Fitting a nanobody to a helix-turn-helix protein

How does a binder hold on to a largely helical surface where nonpolar side chains lie among acidic and basic ones? Covering nonpolar surface is favorable, but stripping water from a neighboring charge carries a cost. That was the problem posed by this site on a helix-turn-helix protein from Georgenia soli. All structures and binding outcomes here were predicted by computation, and none was measured.

The target sequence was: MGAVPRLIEPPAMPEGVRRIIETIGNSARAELLHNLAAGPATATDLAATLGVGRGTVHAHLGALEKAGLVTGDIPEGARHGRTVHWHLDRSAVDAYLDELRHYLTGR

The starting nanobody was: EVKLVESGGGLVQPGGSLRLSCAASGSTDSLNFMGWYRQTPGKQRDLVADILRSLRTFYGDSVKGRFTISRDNTKNTVYLQMNSLKPEDTAVYYCYGRPFGAEAYWGQGTQVTVSS

The two are predicted to dock like this:
């Protein structure tokens, strides 16, 4: 009986809260959201501002778009050869944060 | 695996009212957001209203004060009460449901026409 007991994972985290953490608990995505809060931007602008490759920015913007946190001003199927301006969805971000706050603090 | 069915659209005079309903079936426990977008020909879909499972609401600027969204979690149904309708509100209204962190499910749409 000498083994240190393994910590038990919390048994009851709501799936929605888990998805929130997985979606926005990434520092690169948080920086993208922060920069978009200052106004719409292109992937090129964001890449330059963050000092990372444009492909990395596109991958994160795609994940954030699927999650409903950002919106491109050109529909996904119509972007070939065109410059997309990305916008923060403040209402969606507020909803994500409100749900997380309720879980963490009960408030 | 989520199915959304809208009802309640139709033709109404300016200043009139309509109530839209959208019933969700399938894996509905994952639908953190439910709500309505609308689309006019040649334009992108615009947010009309959102409601969380917690019943917190969000509205597009053009409908604040005129539209009210509500949600019955026991029936997995969302409602949109549309008052003081204007010709500019003419559109196809799409119900949607979205889990946090994932893509939305969409209904087939219901037409709302506001004309005298």
């Amino acid at each position: 009986m000498g083994a240190v007991p393994r910590l038990i994972e919390p048994p009851a985290m709501p799936e929605g809260v888990r998805r929130i953490i997985e979606t926005i608990g990434n520092s690169a995505r948080a920086e993208l959201l922060h920069n978009l809060a200052a106004g719409p931007a292109t992937a090129t602008d964001l890449a330059a501002t963050l000092g990372v490759g444009r492909g990395t920015v596109h991958a994160h913007l795609g994940a954030l778009e699927k999650a409903g946190l950002v919106t491109g001003d050109i529909p996904e199927g119509a972007r070939h050869g065109r410059t997309v301006h990305w916008h923060l969805d403040r209402s969606a971000v507020d909803a994500y944060l409100d749900e997380l706050r309720h879980y963490l603090t009960g408030r | 695996e989520v199915k959304l069915v809208e009802s309640g659209g139709g033709l109404v005079q300016p200043g009139g009212s309509l109530r839209l309903s959208c019933a969700a079936s399938g894996s509905t426990d994952s639908l953190n957001f439910m709500g309505w977008y609308r689309q006019t020909p040649g334009k992108q879909r615009d947010l009309v209203a959102d409601i969380l499972r917690s019943l917190r609401t969000f509205y597009g600027d053009s409908v604040k004060g005129r539209f009210t969204i509500s949600r019955d979690n026991t029936k997995n149904t969302v409602y949109l009460q549309m008052n003081s309708l204007k010709p500019e509100d003419t559109a196809v209204y799409y119900c949607y449901g979205r889990p946090f962190g994932a893509e939305a499910y969409w209904g087939q749409g219901t037409q709302v026409t506001v004309s005298s």

Positions were numbered sequentially along each chain, without an antibody numbering scheme. Each variant was built on the running best, initially this nanobody, and compared with it.

The first variant combined F to Q at position 33, R to N at position 56, F to H at position 58 and E to T at position 103. It ranked far worse. Originally, binder F33 had rested on target A95 and Y96, R56 had paired with target D98, F58 had covered target S91 and A95, and E103 had met target K66. The variant could not be placed reliably, and no single mutation could be blamed.

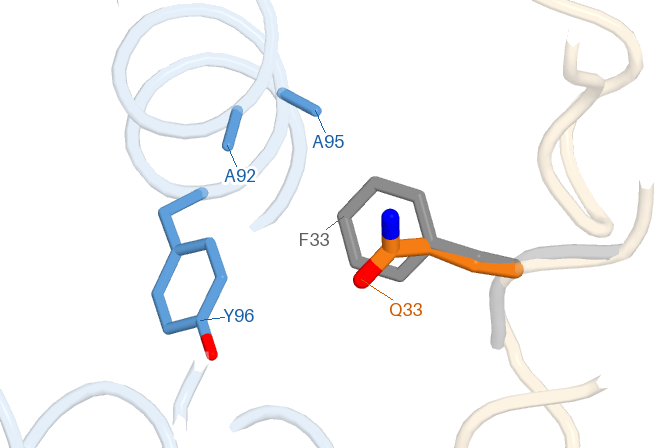
F to Q at position 33, overlaid on the earlier pose near target A92, A95 and Y96, with the old side chain gray, the new orange and target residues blue. The close-ups each come from a single predicted structure, whose polar contacts are dashed; the text counts only contacts that most of the models share.

With R to W at position 56, in CDR2, computed binding went down sharply. The arginine had formed a salt bridge with target D98, despite the nearby positive charge of target R101. Tryptophan gave no dependable pose, plausibly because a neutral ring could not replace that pairing.

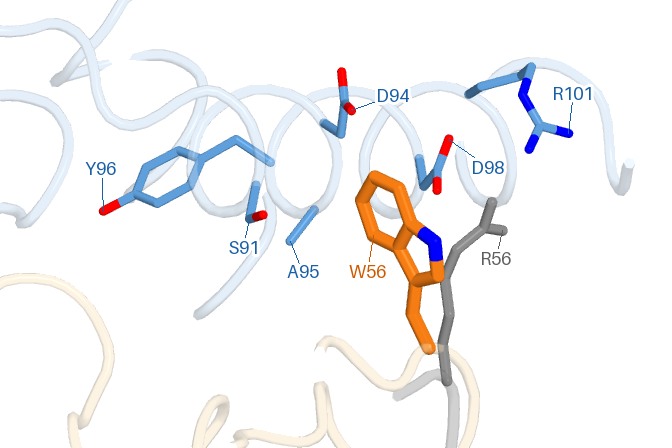
R to W at position 56, overlaid on the earlier pose near target D94, A95, D98 and R101.

Next came F to G at position 33, in CDR1, and the modelled interface deteriorated badly. Glycine removed the side chain that had lain against target A95 and Y96. The binding geometry became uncertain, suggesting that nonpolar contact there mattered.

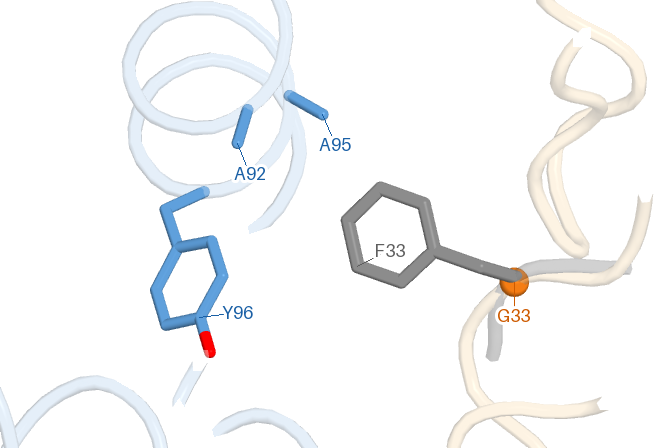
F to G at position 33, overlaid on the earlier pose near target A92, A95 and Y96.

The mutation F to Y at position 100, in CDR3, ranked worse. Phenylalanine had nestled among target G16, I20, Y96 and E99. Tyrosine could not be positioned with confidence; perhaps its hydroxyl was awkward to accommodate in that partly nonpolar patch.

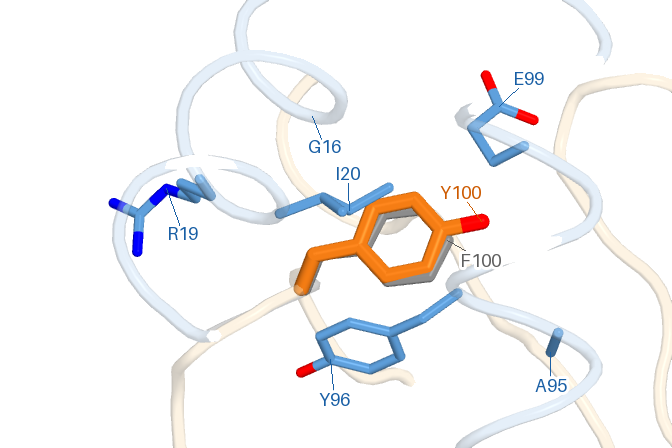
F to Y at position 100, with target G16, I20, Y96 and E99.

Computed binding went down with R to N at position 56 alone. Asparagine, shorter and uncharged, could not keep the salt bridge to target D98, and no clear pose emerged. Polarity alone was apparently insufficient.

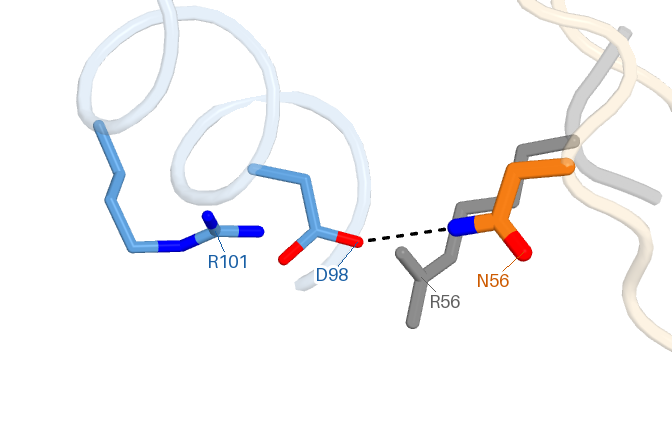
R to N at position 56, with target D98 and R101.

A variant with R to K at position 53, in CDR2, ranked better. Neither residue made persistent contact with the target, and binder E103 lost its backbone hydrogen bond to target K66, so the contacts did not explain the gain. K53 was carried forward in the running best.

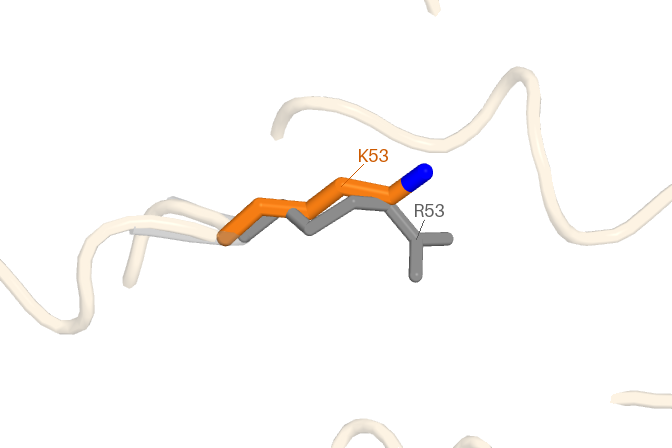
R to K at position 53, with no target residue close enough to draw.

After L to I at position 52, computed binding went down steeply. This CDR2 leucine had sat against target A95, whereas isoleucine left the placement unresolved. Since the two are the same size, branching nearer the backbone may have spoiled the fit.

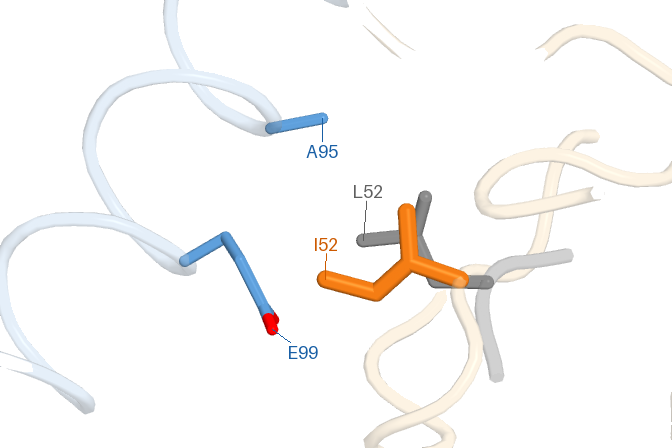
L to I at position 52, with target A95 and E99.

Changing F to S at position 33 ranked far worse, with no trustworthy pose. Small, polar serine, like glycine, probably left target A95 and Y96 without the nonpolar cover that the ring had supplied.

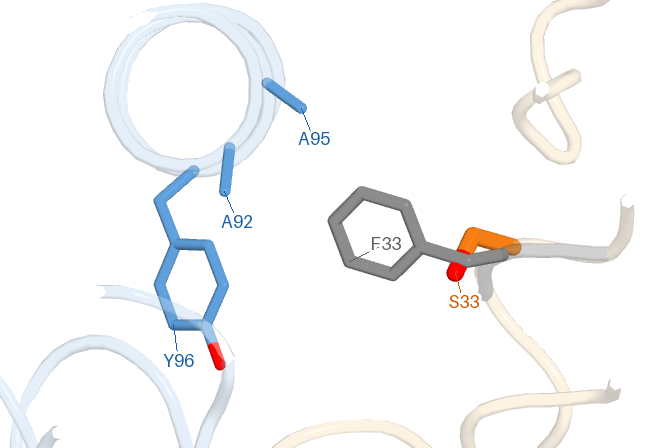
F to S at position 33, overlaid on the earlier pose near target A92, A95 and Y96.

Another variant joined K to R at position 53, R to D at position 56, T to P at position 57 and A to G at position 102. The modelled interface deteriorated severely, with no settled arrangement. Binder K53 and T57 had lacked stable contacts, and A102 had only grazed target R19, K66 and A67. Aspartate might have repelled target D98, and proline or glycine might have disturbed the loops, but these effects were not separable.

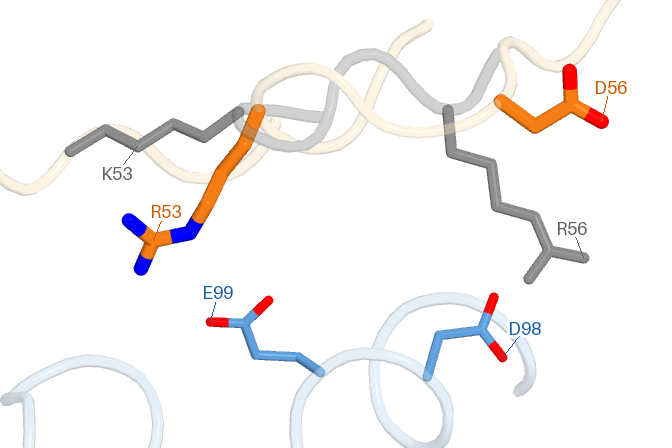
R to D at position 56 and K to R at position 53, overlaid on the earlier pose near target D98 and E99.

The mutation G to S at position 101 sent computed binding far down. The glycine backbone had hydrogen-bonded to target Y96, and serine yielded no reliable pose. This stretch of CDR3 may have needed glycine's flexibility or lacked room for a side chain.

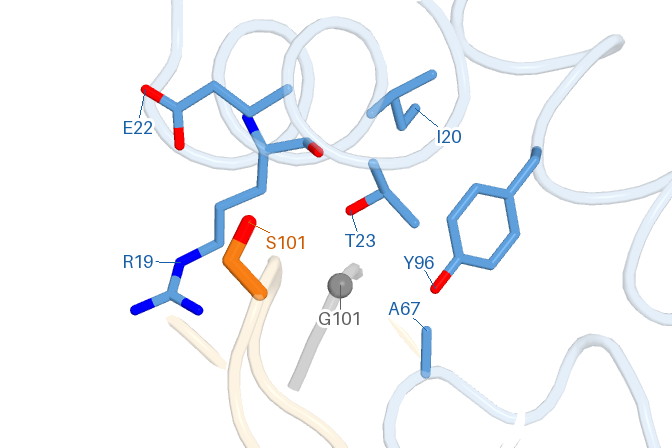
G to S at position 101, overlaid on the earlier pose near target R19, I20, T23 and Y96.

With E to D at position 103, the design ranked worse. Glutamate had leaned against target K66, while the aspartate variant's placement was uncertain. The charge was unchanged, so shorter reach was a possible cause.

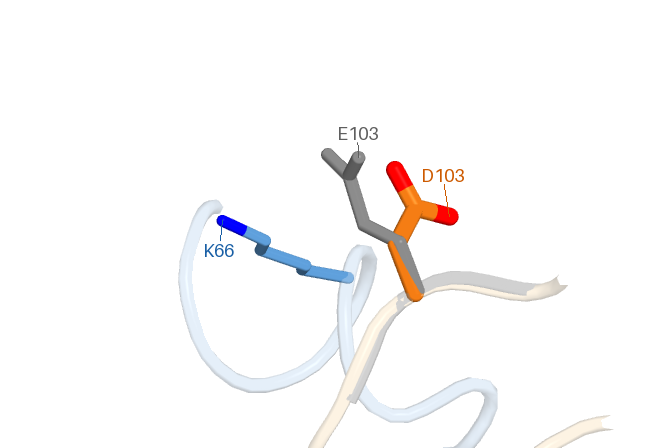
E to D at position 103, with target K66.

Then came L to G at position 55, T to A at position 57, F to Y at position 58 and E to Y at position 103. The modelled interface improved, and all four entered the running best. Binder Y58 kept the contact with target A95, gave up S91 and added a hydrogen bond to D98, a natural partner for a hydroxyl. Binder Y103 lay against target K66 and restored the backbone hydrogen bond. Positions 55 and 57 had no lasting contacts before or after, and the binder's framework Q44 lost contact with target P75. The new hydrogen bonds may have helped, but no mutation was tested separately.

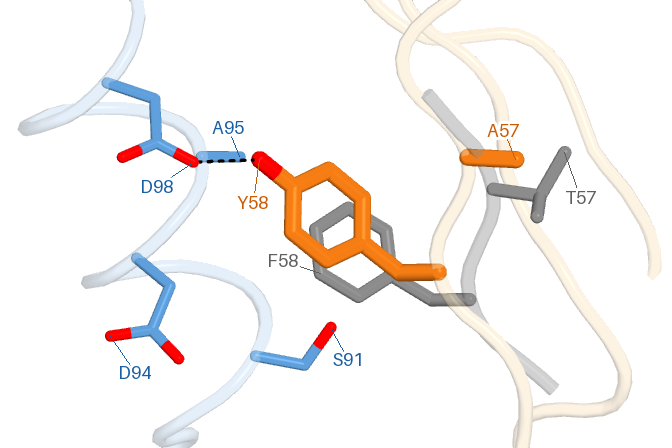
F to Y at position 58 and T to A at position 57, with target S91, D94, A95 and D98.

On this background, F to Y at position 100 ranked far worse. Tyrosine touched the same target residues as phenylalanine: G16, I20, Y96 and E99. The contacts thus offered no explanation, though a cost for burying the hydroxyl would fit both tyrosine results.

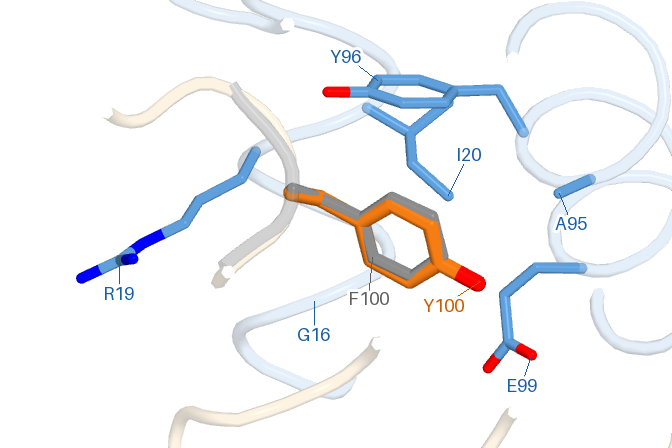
F to Y at position 100, with target G16, R19, I20, Y96 and E99.

Computed binding went down greatly with R to Q at position 98. This CDR3 arginine had hydrogen-bonded to the backbone of target K66 and rested on A67. Glutamine produced no convincing pose, perhaps lacking the reach or charge to hold that backbone.

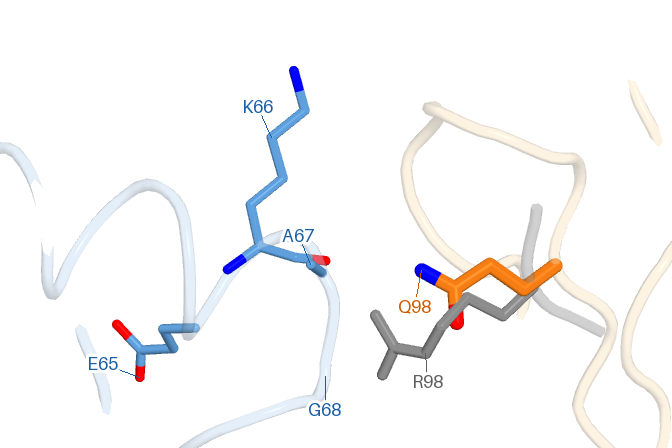
R to Q at position 98, overlaid on the earlier pose near target K66, A67 and G68.

Combining R to N at position 56, R to V at position 98, F to T at position 100 and A to I at position 102 made the modelled interface deteriorate heavily. The side chains that had engaged target D98, the K66 backbone and the patch around I20 were replaced together, and the lightly touching alanine was enlarged. The complex was left poorly defined, probably through several losses at once.

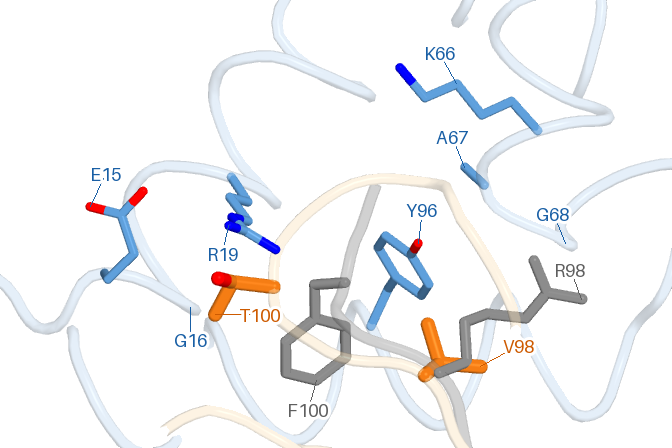
F to T at position 100 and R to V at position 98, overlaid on the earlier pose near target G16, K66, A67 and Y96.

The variant with P to S at position 99 ranked worse. Proline had brushed target R19 and Y96, while serine brushed only R19. With such light contacts, proline's contribution may have been to stiffen CDR3.

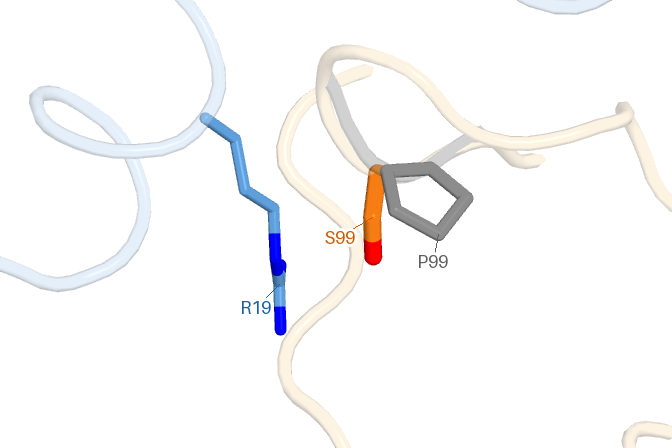
P to S at position 99, with target R19.

With F to L at position 33, computed binding went up substantially, and L33 joined the running best. Leucine kept the contact with target A95 but dropped the one with Y96. Given the glycine and serine results, this position seemed to need nonpolar bulk, which leucine may have supplied with less crowding than a ring.

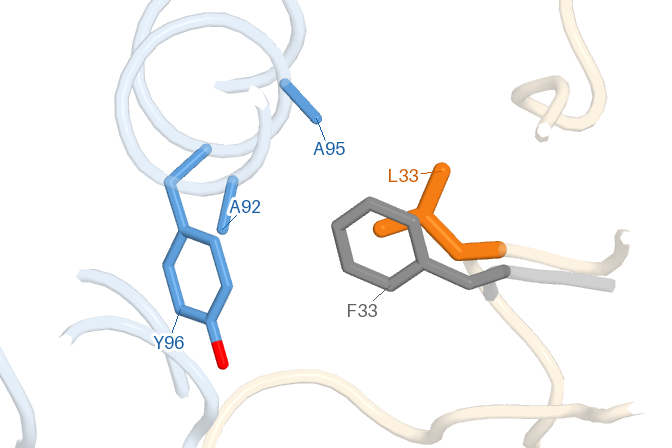
F to L at position 33, with target A92, A95 and Y96.

With F to L at position 100, the design ranked far worse. Leucine retained the ring's partners, added target A95 and made a backbone hydrogen bond to target R19. Binder N32 gained a hydrogen bond to target E99, and binder L33 reached target S91 and A92. However, binder R56 stopped packing against target D98, and binder Y58 lost both target A95 and D98. The nanobody may have shifted, trading valuable CDR2 contacts for less useful ones.

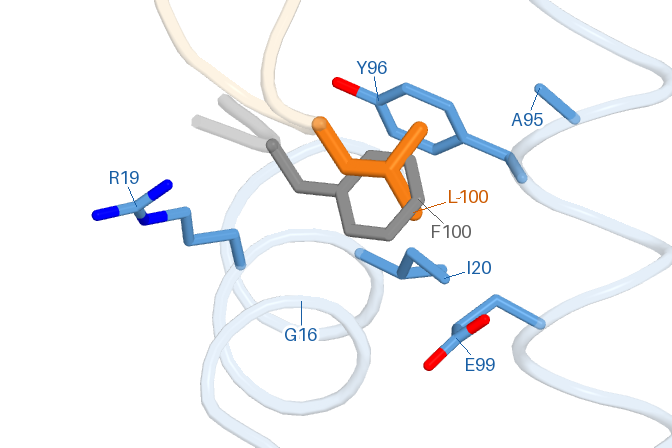
F to L at position 100, with target G16, R19, I20, A95, Y96 and E99.

The best design overall carried L33, K53, G55, A57, Y58 and Y103. It ranked far better than the start, and its interface was confidently predicted. In it, binder Y58 also touched target D94, and framework Q44 hydrogen-bonded to the backbone of target G72.

Its sequence was: EVKLVESGGGLVQPGGSLRLSCAASGSTDSLNLMGWYRQTPGKQRDLVADILKSGRAYYGDSVKGRFTISRDNTKNTVYLQMNSLKPEDTAVYYCYGRPFGAYAYWGQGTQVTVSS

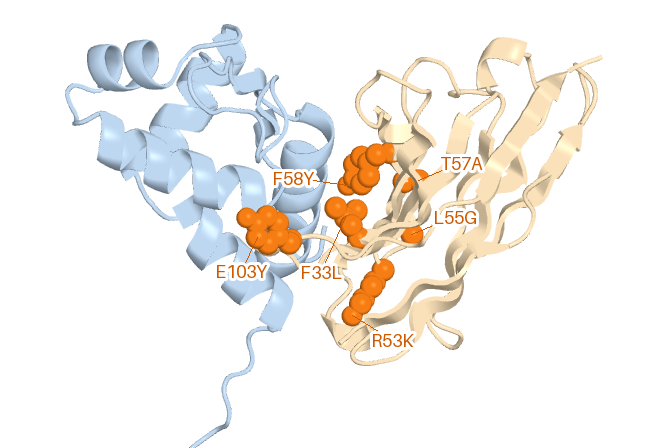
The final complex, with the target pale blue, the binder pale orange and side chains that differ from the start as orange spheres.

So what did this target want? Against target A95, the predictions favored leucines at binder positions 33 and 52. For target D98, they favored arginine at position 56. In CDR3, they preferred R98 to reach the target K66 backbone, proline at 99, phenylalanine at 100 against target I20 and Y96, and glycine at 101. Binder tyrosines at 58 and 103, facing target D98 and K66, were favored only as part of a group, and K53 for no visible reason.

The predictions argued against tiny or polar residues at binder position 33, isoleucine at 52, aspartate at 103, serine at 99 or 101, and replacing either interface arginine. At position 100, even tyrosine and leucine were substitutions to avoid.